Target, the ATP-dependent exoDNAse (exonuclease V) alpha subunit from Bacteroidota, or possibly one domain of it: MKRTFRIVCLLLFCCGFVSKDTYRHIRNNSFSRGEVLEFRIHYGFINAAEGVVEVHQNLFKINDRPCYRVNVNGKTIGAFDLVLRIRDTWRSYIDTAAMVPHRFSMDIQEGKYRKEETVFFNHEARTIRSEEVNKETKEFELKRNVQDLVSGYFYLRTVDFNQVRIGDIVQVDAFFDDDFYDFKVRYRGKGEVETKWGKIRCILLNPVMPANKLFKGENSIRVWVSDDENKIPIKVEADMFVGAVELDLKKHKNLRHPLKFY

Starting binder, a 122-residue nanobody: EVQLVESGGGLVQPGGSLRLSCAASGFTIGSRYMSWVRQAPGKGLEWIGRITDNGVTNYNPSLKSLVTISRDNSKNTLYLQMNSLRAEDTATYYCAREPSSILVSLLGLWIWGQGTTVTVSS

Backbone model:
Amino acid sequence: MKRTFRIVCLLLFCCGFVSKDTYRHIRNNSFSRGEVLEFRIHYGFINAAEGVVEVHQNLFKINDRPCYRVNVNGKTIGAFDLVLRIRDTWRSYIDTAAMVPHRFSMDIQEGKYRKEETVFFNHEARTIRSEEVNKETKEFELKRNVQDLVSGYFYLRTVDFNQVRIGDIVQVDAFFDDDFYDFKVRYRGKGEVETKWGKIRCILLNPVMPANKLFKGENSIRVWVSDDENKIPIKVEADMFVGAVELDLKKHKNLRHPLKFY
Amino acid sequence: EVQLVESGGGLVQPGGSLRLSCAASGFTIGSRYMSWVRQAPGKGLEWIGRITDNGVTNYNPSLKSLVTISRDNSKNTLYLQMNSLRAEDTATYYCAREPSSILVSLLGLWIWGQGTTVTVSS
């Protein structure tokens, strides 16, 4: 009786532990199905590229879990498109409850360059399988709650920056290009951004860049995000070697919360 | 640990040629976009060019006639060949690893070497 009870308790403990730790729960008050954001990328007065971020109207079941499907499309336009044609697509299937990816894909078309890759996240088995067209399949150990580049942004939208102190770091563990990154953003406080619709209240985020001799600190990339539950990018400025690059919100559709301009 | 170590810099006479090397460790160089960037004394960064994982090259148009980027995957090493060097080519030369998309590279996520100094002088 004592030996049988100990064996049963041990088995129940092991099963409960594995099952209990697989998925977190994160409340999404930020975005909903059908959201569309359109961005313009420019150097001064020259429009160089466009980006479109779309949350599909439907949910998709991946690994027996309901997921948002998010597409990100980037393309060069105008004179830049004649010099180097870029047509990049990223897709993520994001668990609606855990805010972690189940599947990520990219289709990169940059001049003559082509790359097609699919990444399968198995949170129960704690494995990542990376499949690139015409290359060997690779496998990695899944770090708990790891993001892809798309899901990492959508996860950051669920962070309540009113609970983050000015100067504090929010970290996102990410998997991209068959590697793991500690993606960090520093919260800089609140401000306003002038847009074609008027002024909008924003929060300022700085991606934390590794220190090196070529950049003078973290203010090389400035991200203004709407100061509301949407937390969408309004403006991004990056100080690049060829000059400052700006990304501006051009269009928005089906936001969960109305934007407030004044 | 990902590391990039440049070498082959030094003093060279005007009109001369030089090949810089960048030894990579902690990743396979042929699996990534790799770039060369230079910085002349007191100047900003100047992008030279890149080679992609499948061998596609892109160059800064102002430098295209002067430089060639290549690699040797068996040695995990990136190269920059420079010809017809002039005084204005005096700079610190850096190799860097880029993300897999040019659009993502515009937002950062580069890994940099320490640099090697080239001086073009009589």
């Amino acid at each position: 009786m004592k030996r049988t009870f100990r064996i049963v308790c041990l088995l129940l403990f092991c099963c409960g532990f594995v099952s209990k730790d697989t998925y977190r729960h994160i409340r999404n008050n930020s975005f909903s199905r059908g959201e569309v954001l359109e961005f313009r990328i420019h150097y001064g007065f020259i429009n160089a590229a466009e980006g479109v971020v779309e949350v599909h109207q439907n949910l998709f079941k991946i690994n027996d879990r309901p997921c948002y499907r998010v597409n990100v499309n980037g393309k060069t336009i105008g004179a830049f498109d004649l010099v180097l044609r870029i047509r990049d697509t990223w897709r993520s299937y994001i668990d609606t409850a855990a805010m972690v990816p189940h599947r990520f894909s990219m289709d990169i078309q940059e001049g003559k360059y082509r790359k097609e890759e699919t990444v399968f996240f198995n949170h129960e088995a704690r494995t990542i399988r990376s499949e690139e067209v015409n290359k060997e399949t690779k496998e990695f150990e899944l770090k708990r709650n790891v993001q892809d580049l798309v899901s990492g942004y959508f996860y950051l939208r669920t962070v309540d920056f009113n609970q983050v102190r000015i100067g504090d770091i929010v970290q996102v563990d990410a998997f991209f290009d068959d590697d793991f990154y500690d993606f960090k953003v520093r919260y800089r406080g609140k401000g306003e951004v002038e847009t074609k619709w008027g002024k909008i209240r924003c929060i300022l985020l700085n991606p934390v860049m590794p220190a090196n001799k070529l950049f003078k600190g973290e203010n090389s990339i400035r991200v203004w995000v709407s100061d509301d539950e949407n937390k969408i990018p309004i403006k991004v400025e990056a100080d690049m070697f060829v000059g400052a690059v700006e990304l501006d919100l051009k269009k928005h559709k089906n936001l969960r919360h109305p934007l407030k301009f004044y | 640990e990902v590391q990039l170590v440049e070498s082959g810099g030094g003093l060279v006479q005007p009109g001369g040629s030089l090949r810089l090397s960048c030894a990579a460790s902690g990743f396979t160089i042929g699996s990534r976009y790799m770039s060369w960037v230079r910085q002349a004394p007191g100047k900003g960064l100047e992008w030279i060019g890149r080679i992609t994982d499948n061998g596609v090259t892109n160059y800064n148009p102002s430098l295209k006639s002067l430089v060639t980027i290549s690699r040797d995957n068996s040695k995990n090493t990136l190269y920059l060949q420079m010809n017809s060097l002039r005084a204005e080519d005096t700079a610190t030369y850096y190799c860097a690893r880029e993300p897999s998309s040019i659009l993502v590279s515009l937002l950062g996520l580069w890994i940099w070497g320490q640099g090697t100094t080239v001086t073009v002088s009589s």

The target site combines hydrophobic patches around Trp90 and Phe241 with a more polar region containing Glu110, Tyr113 and Asp177. The nanobody meets it with its framework and its three binding loops, CDR1, CDR2 and CDR3. Numbering runs sequentially along each chain and follows no antibody scheme. None of these binders has been made or assayed, so all structures and outcomes are predictions.

## Candidate 1

Q: What happens when the binder has glutamate in place of Arg32 in CDR1 and tyrosine in place of Arg97 in CDR3?

A: The predicted loss is large, and the starting design stays. Arg32 originally hydrogen-bonds to the backbone of target Asp177, while Arg97 grazes target Asp179 and Tyr181. The candidate cannot be placed reliably. Removing two positive charges and adding a negative one probably suits this acidic region poorly, though neither substitution is isolated.

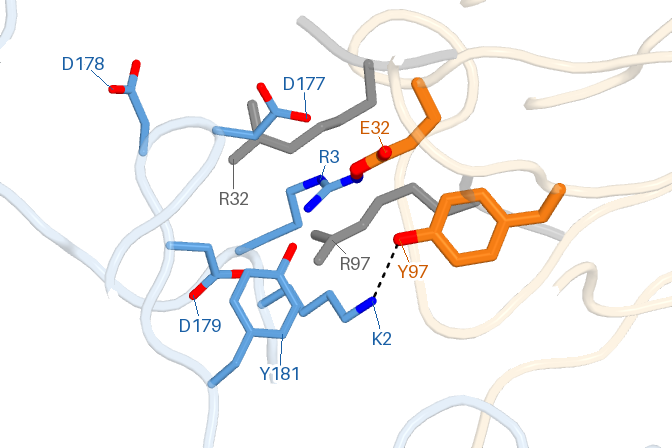
Glutamate in place of Arg32 and tyrosine in place of Arg97, with old side chains gray, new ones orange, and target residues, including Asp177, Asp179 and Tyr181, blue. The close-ups each come from a single predicted structure, whose polar contacts are dashed; only those that persist from model to model count as bonds in the text.

## Candidate 2

Q: How does the binder fare with histidine in place of Arg32 and, in CDR3, tryptophan in place of Gly108?

A: It scores about level with the start, and neither substitution is kept. Where glycine only brushes target Met209, tryptophan rests against target Phe183 and Pro207. Histidine, however, loses the hydrogen bond to target Asp177, so the two effects may cancel.

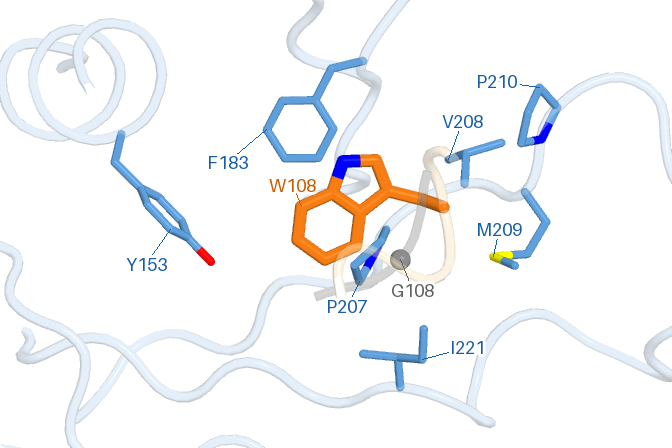
Tryptophan in place of Gly108 near target Phe183, Pro207 and Met209, with the old binder overlaid on the new pose.

## Candidate 3

Q: What does tyrosine in place of Trp110 do in CDR3?

A: The modelled interface deteriorates, so the starting design stands. Both rings lie against target Phe241. The smaller one may bury less surface, but the contacts show no clear cause.

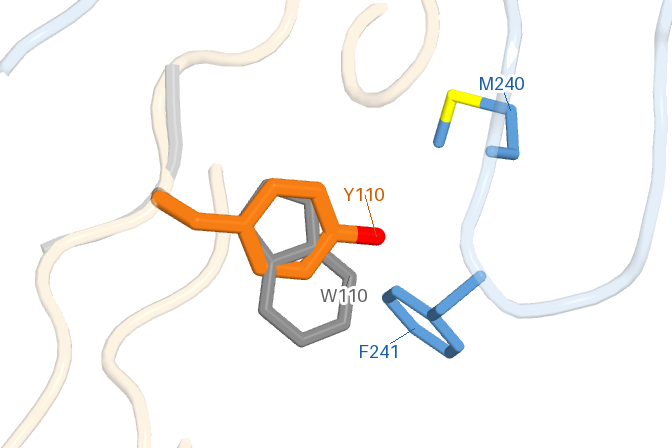
Tyrosine in place of Trp110, beside target Met240 and Phe241.

## Candidate 4

Q: What if phenylalanine in place of Gly108 accompanies tyrosine in place of Trp110?

A: The pair brings a predicted gain and becomes the best design so far. Phe108 reaches target Ile221, and Tyr110 meets target Met240 as well as Phe241. Since the tyrosine alone is unfavorable, phenylalanine makes the difference here, plausibly by filling hydrophobic space that glycine leaves empty.

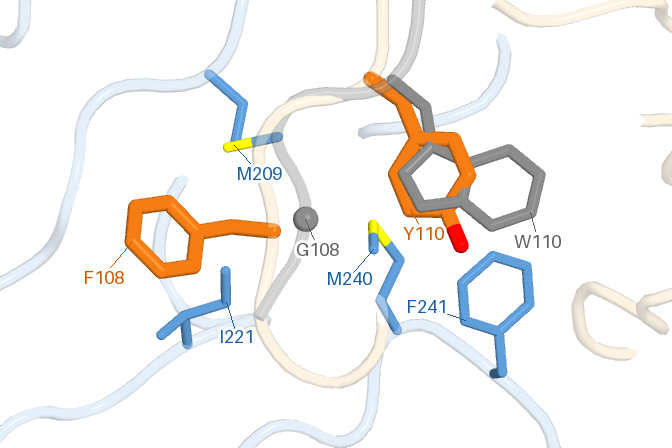
Phenylalanine in place of Gly108 and tyrosine in place of Trp110, with target Met209, Ile221, Met240 and Phe241.

## Candidate 5

Q: What is the effect of valine in place of Tyr33 in CDR1?

A: The predicted effect is positive, and valine is carried forward. Tyrosine hydrogen-bonds to target Glu110 and leans on target Tyr113, whereas valine hardly reaches Tyr113. Some contacts with target Phe241 also go, but binder Arg50 now forms a salt bridge with Glu110. The smaller side chain may make room for this charge pair, suggesting that a hydrogen bond can be worth trading away.

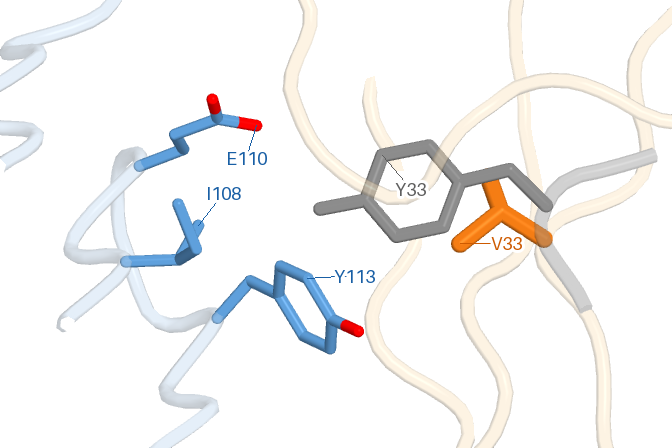
Valine in place of Tyr33, with target Ile108, Glu110 and Tyr113.

## Candidate 6

Q: Within CDR3, what follows from lysine in place of Arg97 and isoleucine in place of Phe108?

A: The pair is predicted to be tolerated, with no real change, and is not adopted. Lysine preserves the salt bridge that Arg97 by now makes with target Asp179. Phe108 currently touches target Phe183 and Met209, and isoleucine retains Phe183. Conserving charge at one position and hydrophobicity at the other seems sufficient.

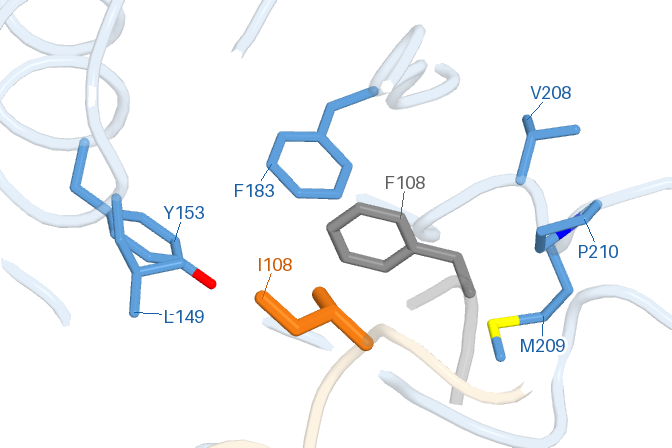
Isoleucine in place of Phe108, near target Phe183, Val208 and Met209.

## Candidate 7

Q: What comes of serine in place of Thr52 in CDR2 and leucine in place of Pro99 in CDR3?

A: This candidate scores below the best design so far and is dropped. Serine keeps threonine's contact with target Tyr113, although binder Asp53 stops packing against that ring. Leucine keeps proline's contact with target Phe176 and adds Tyr181. Losing proline's rigidity could matter, but either substitution may be responsible.

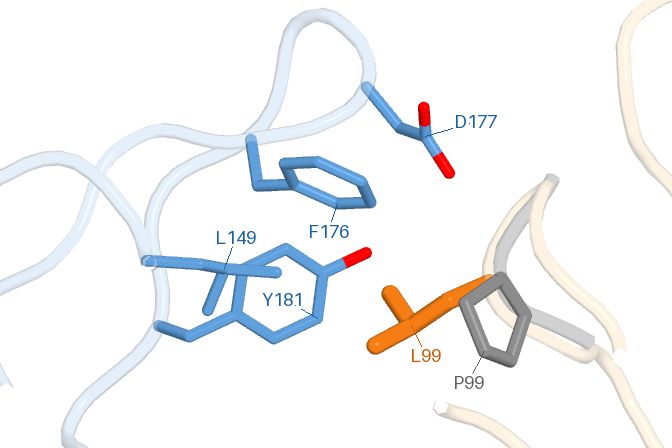
Leucine in place of Pro99, with target Phe176, Asp177 and Tyr181.

## Candidate 8

Q: How do alanine in place of Val33 and, in CDR2, methionine in place of Arg50 affect the design?

A: Together they are predicted to be severely damaging, and both are discarded. Neither new residue holds a lasting target contact, the salt bridge to target Glu110 disappears, and the binder shifts. Because Val33 only skims target Tyr113, losing arginine's charge is the likelier cause, though unproven.

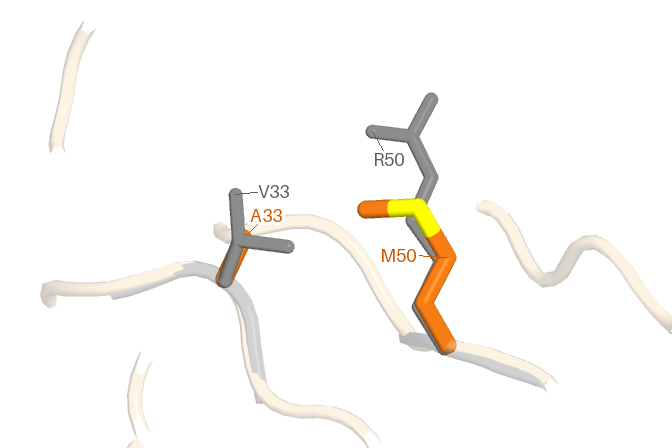
Alanine in place of Val33 and methionine in place of Arg50, with the old binder overlaid on the new pose and no target residue near enough to draw.

## Candidate 9

Q: What about phenylalanine in place of Asp53 in CDR2, with lysine in place of Arg97?

A: The modelled interface deteriorates sharply, and the pair is set aside. Asp53 hydrogen-bonds to target Tyr113 and forms a salt bridge with target Lys135. Phenylalanine merely rests on Tyr113, and the binder moves. Lys97 still pairs with target Asp179, as in candidate 6, so suspicion falls on the loss of aspartate's polar contacts.

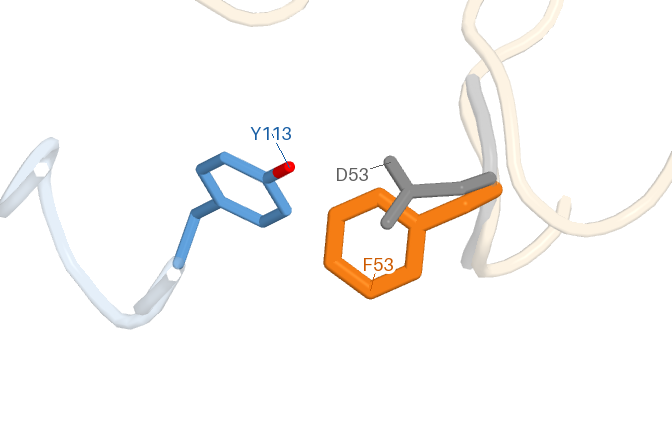
Phenylalanine in place of Asp53 beside target Tyr113, with the old binder overlaid on the new pose.

## Candidate 10

Q: How does serine in place of Val56 in CDR2 compare?

A: It gives a predicted loss, so valine remains. Valine sits against target Lys112 and Tyr113, which serine scarcely reaches. A small polar group probably covers the lysine's carbon chain and the tyrosine's ring less well.

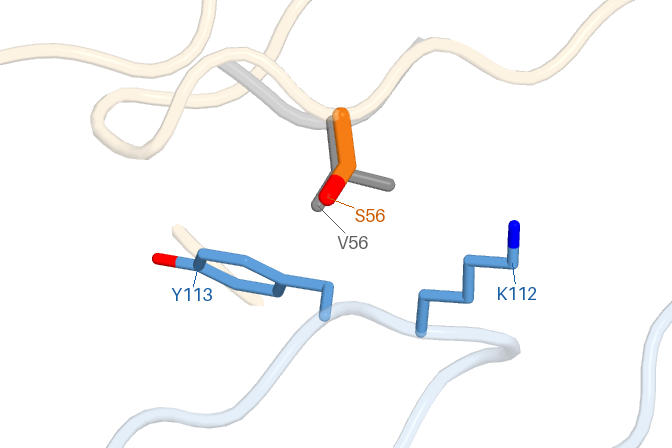
Serine in place of Val56, with target Lys112 and Tyr113.

## Candidate 11

Q: What happens when CDR2 carries tyrosine in place of Arg50 and glutamate in place of Asn54?

A: The predicted effect is strongly negative, and neither is retained. Beforehand, Arg50 pairs with target Glu110 and Asn54 touches target Tyr113; afterwards, no dependable binding arrangement emerges. Tyrosine cannot supply the salt bridge, and glutamate adds negative charge, so either could contribute.

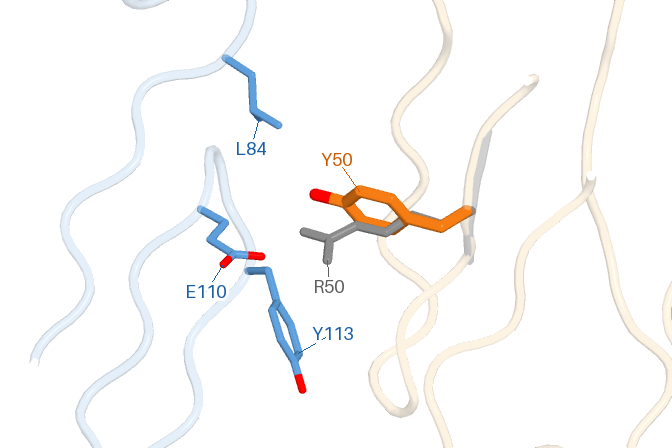
Tyrosine in place of Arg50, overlaid on the earlier design's pose with target Leu84, Glu110 and Tyr113.

## Candidate 12

Q: What do threonine in place of Glu98 and phenylalanine in place of Ile102 do in CDR3?

A: The modelled interface improves, making this the best design so far. Both residues at position 98 make only glancing contact with target Asp177. Phe102, like isoleucine, lies against target Ile86 and hydrogen-bonds through its backbone to target Glu110. Elsewhere, binder Trp47 regains target Phe241 and binder Tyr110 reaches target Tyr181. Less repulsion near Asp177 or a better hydrophobic fit could explain the gain.

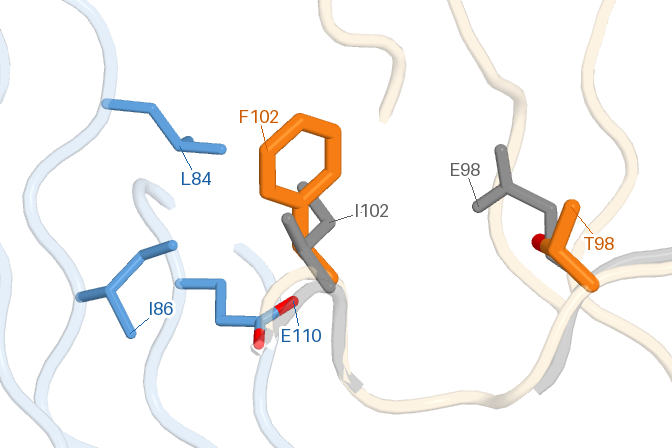
Threonine in place of Glu98 and phenylalanine in place of Ile102, with target Leu84, Ile86 and Glu110.

## Candidate 13

Q: What results from tryptophan in place of Arg32 and leucine in place of Phe102?

A: The predicted effect is neutral, and the pair is not kept. Tryptophan trades arginine's hydrogen bond for packing against target Asp177 and Asp178. Leucine maintains the contact with target Ile86 and the backbone bond to target Glu110, suggesting that position 102 need not be aromatic.

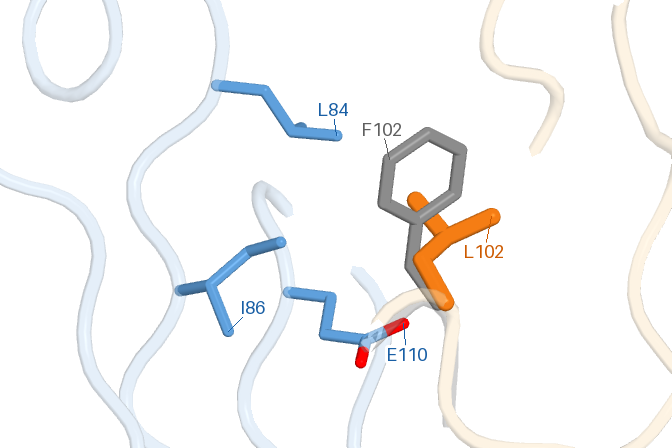
Leucine in place of Phe102, with target Leu84, Ile86 and Glu110.

## Candidate 14

Q: How does the design respond to proline in place of Tyr110 in CDR3?

A: It scores about the same, and tyrosine stays. Tyr110 now lies against target Tyr181, Met209 and Pro210, while proline touches only Tyr181. The ring's extra contacts apparently add little in this setting.

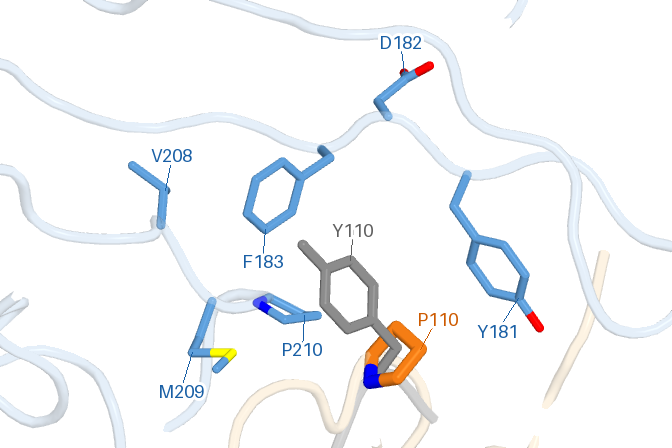
Proline in place of Tyr110, near target Tyr181, Met209 and Pro210.

## Candidate 15

Q: What does histidine in place of Ser100 do in CDR3?

A: There is neither a predicted gain nor a loss, so serine remains. Its side-chain hydrogen bonds to target Lys115 and Asp177 give way to histidine's packing against both. The binder's backbone bond to Asp177 survives and may matter more than the side chain.

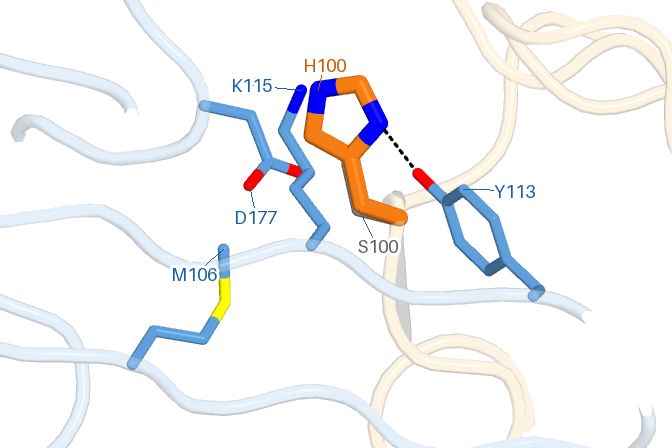
Histidine in place of Ser100, near target Lys115 and Asp177.

## Candidate 16

Q: What about tyrosine in place of both Val56 and Ser100?

A: The pair is predicted to be tolerated without benefit and is not carried forward. Tyr56 covers target Lys112 and Tyr113 as valine does, consistent with a need for nonpolar surface there. Tyr100 gives up serine's side-chain hydrogen bonds, reaches target Met106 and preserves the backbone bond to target Asp177.

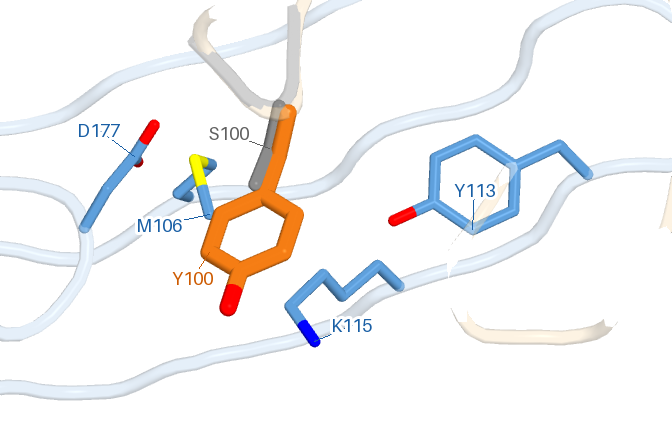
Tyrosine in place of Ser100, near target Met106, Lys115 and Asp177.

## Candidate 17

Q: How does CDR3 fare with arginine in place of Ser100 and tyrosine in place of Leu109?

A: The candidate scores about level with the best design so far, which stands. Arginine keeps the backbone bond to target Asp177 and forms salt bridges with target Glu117 and Asp178, but repulsion from target Lys115 and Lys138 may offset them. Tyr109 exchanges leucine's contact with target Met240 for Phe176 and Phe183.

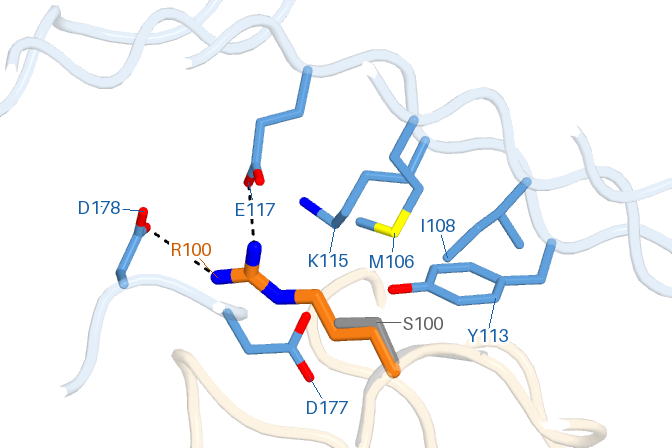
Arginine in place of Ser100, near target Lys115, Glu117, Asp177 and Asp178.

## The resulting design

The overall best is candidate 12: EVQLVESGGGLVQPGGSLRLSCAASGFTIGSRVMSWVRQAPGKGLEWIGRITDNGVTNYNPSLKSLVTISRDNSKNTLYLQMNSLRAEDTATYYCARTPSSFLVSLLFLYIWGQGTTVTVSS

It carries Val33, Thr98, Phe102, Phe108 and Tyr110, scores far above the start, and has a confidently predicted interface.

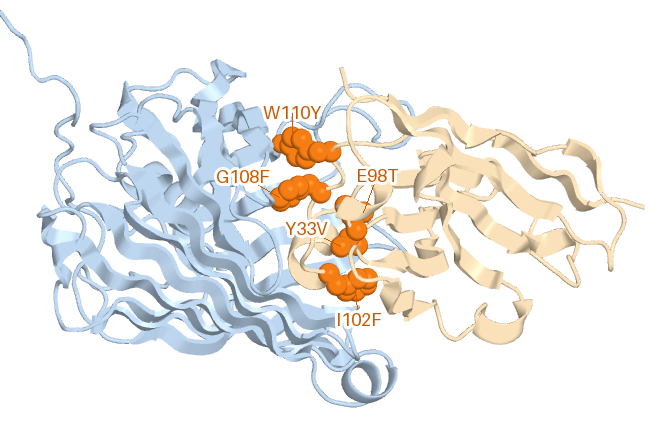
The whole final complex, with the target pale blue, the binder pale orange and side chains that differ from the start as orange spheres.

The predictions favor a hydrophobic CDR3, with binder positions 102 to 104 covering target Ile86, Trp90 and Leu149, and a sizeable nonpolar residue at 108 near target Phe183. Framework residues Leu45, Trp47 and Trp112 cover the target's Leu214 and Phe241 patch, though no candidate varies them.

Around target Tyr113, they favor valine over tyrosine at binder position 33, nonpolar surface at 56, Arg50 paired with target Glu110, and Asp53 paired with target Lys135. Along the target's acidic loop, they favor arginine or lysine at binder position 97 and a backbone hydrogen bond from position 100, which accepts varied side chains.

The changes to avoid are a small polar residue at binder position 56 and, judging from paired substitutions, removal of the charges at 50 or 53, a more acidic surface at 32 and 97, or serine at 52 together with leucine at 99.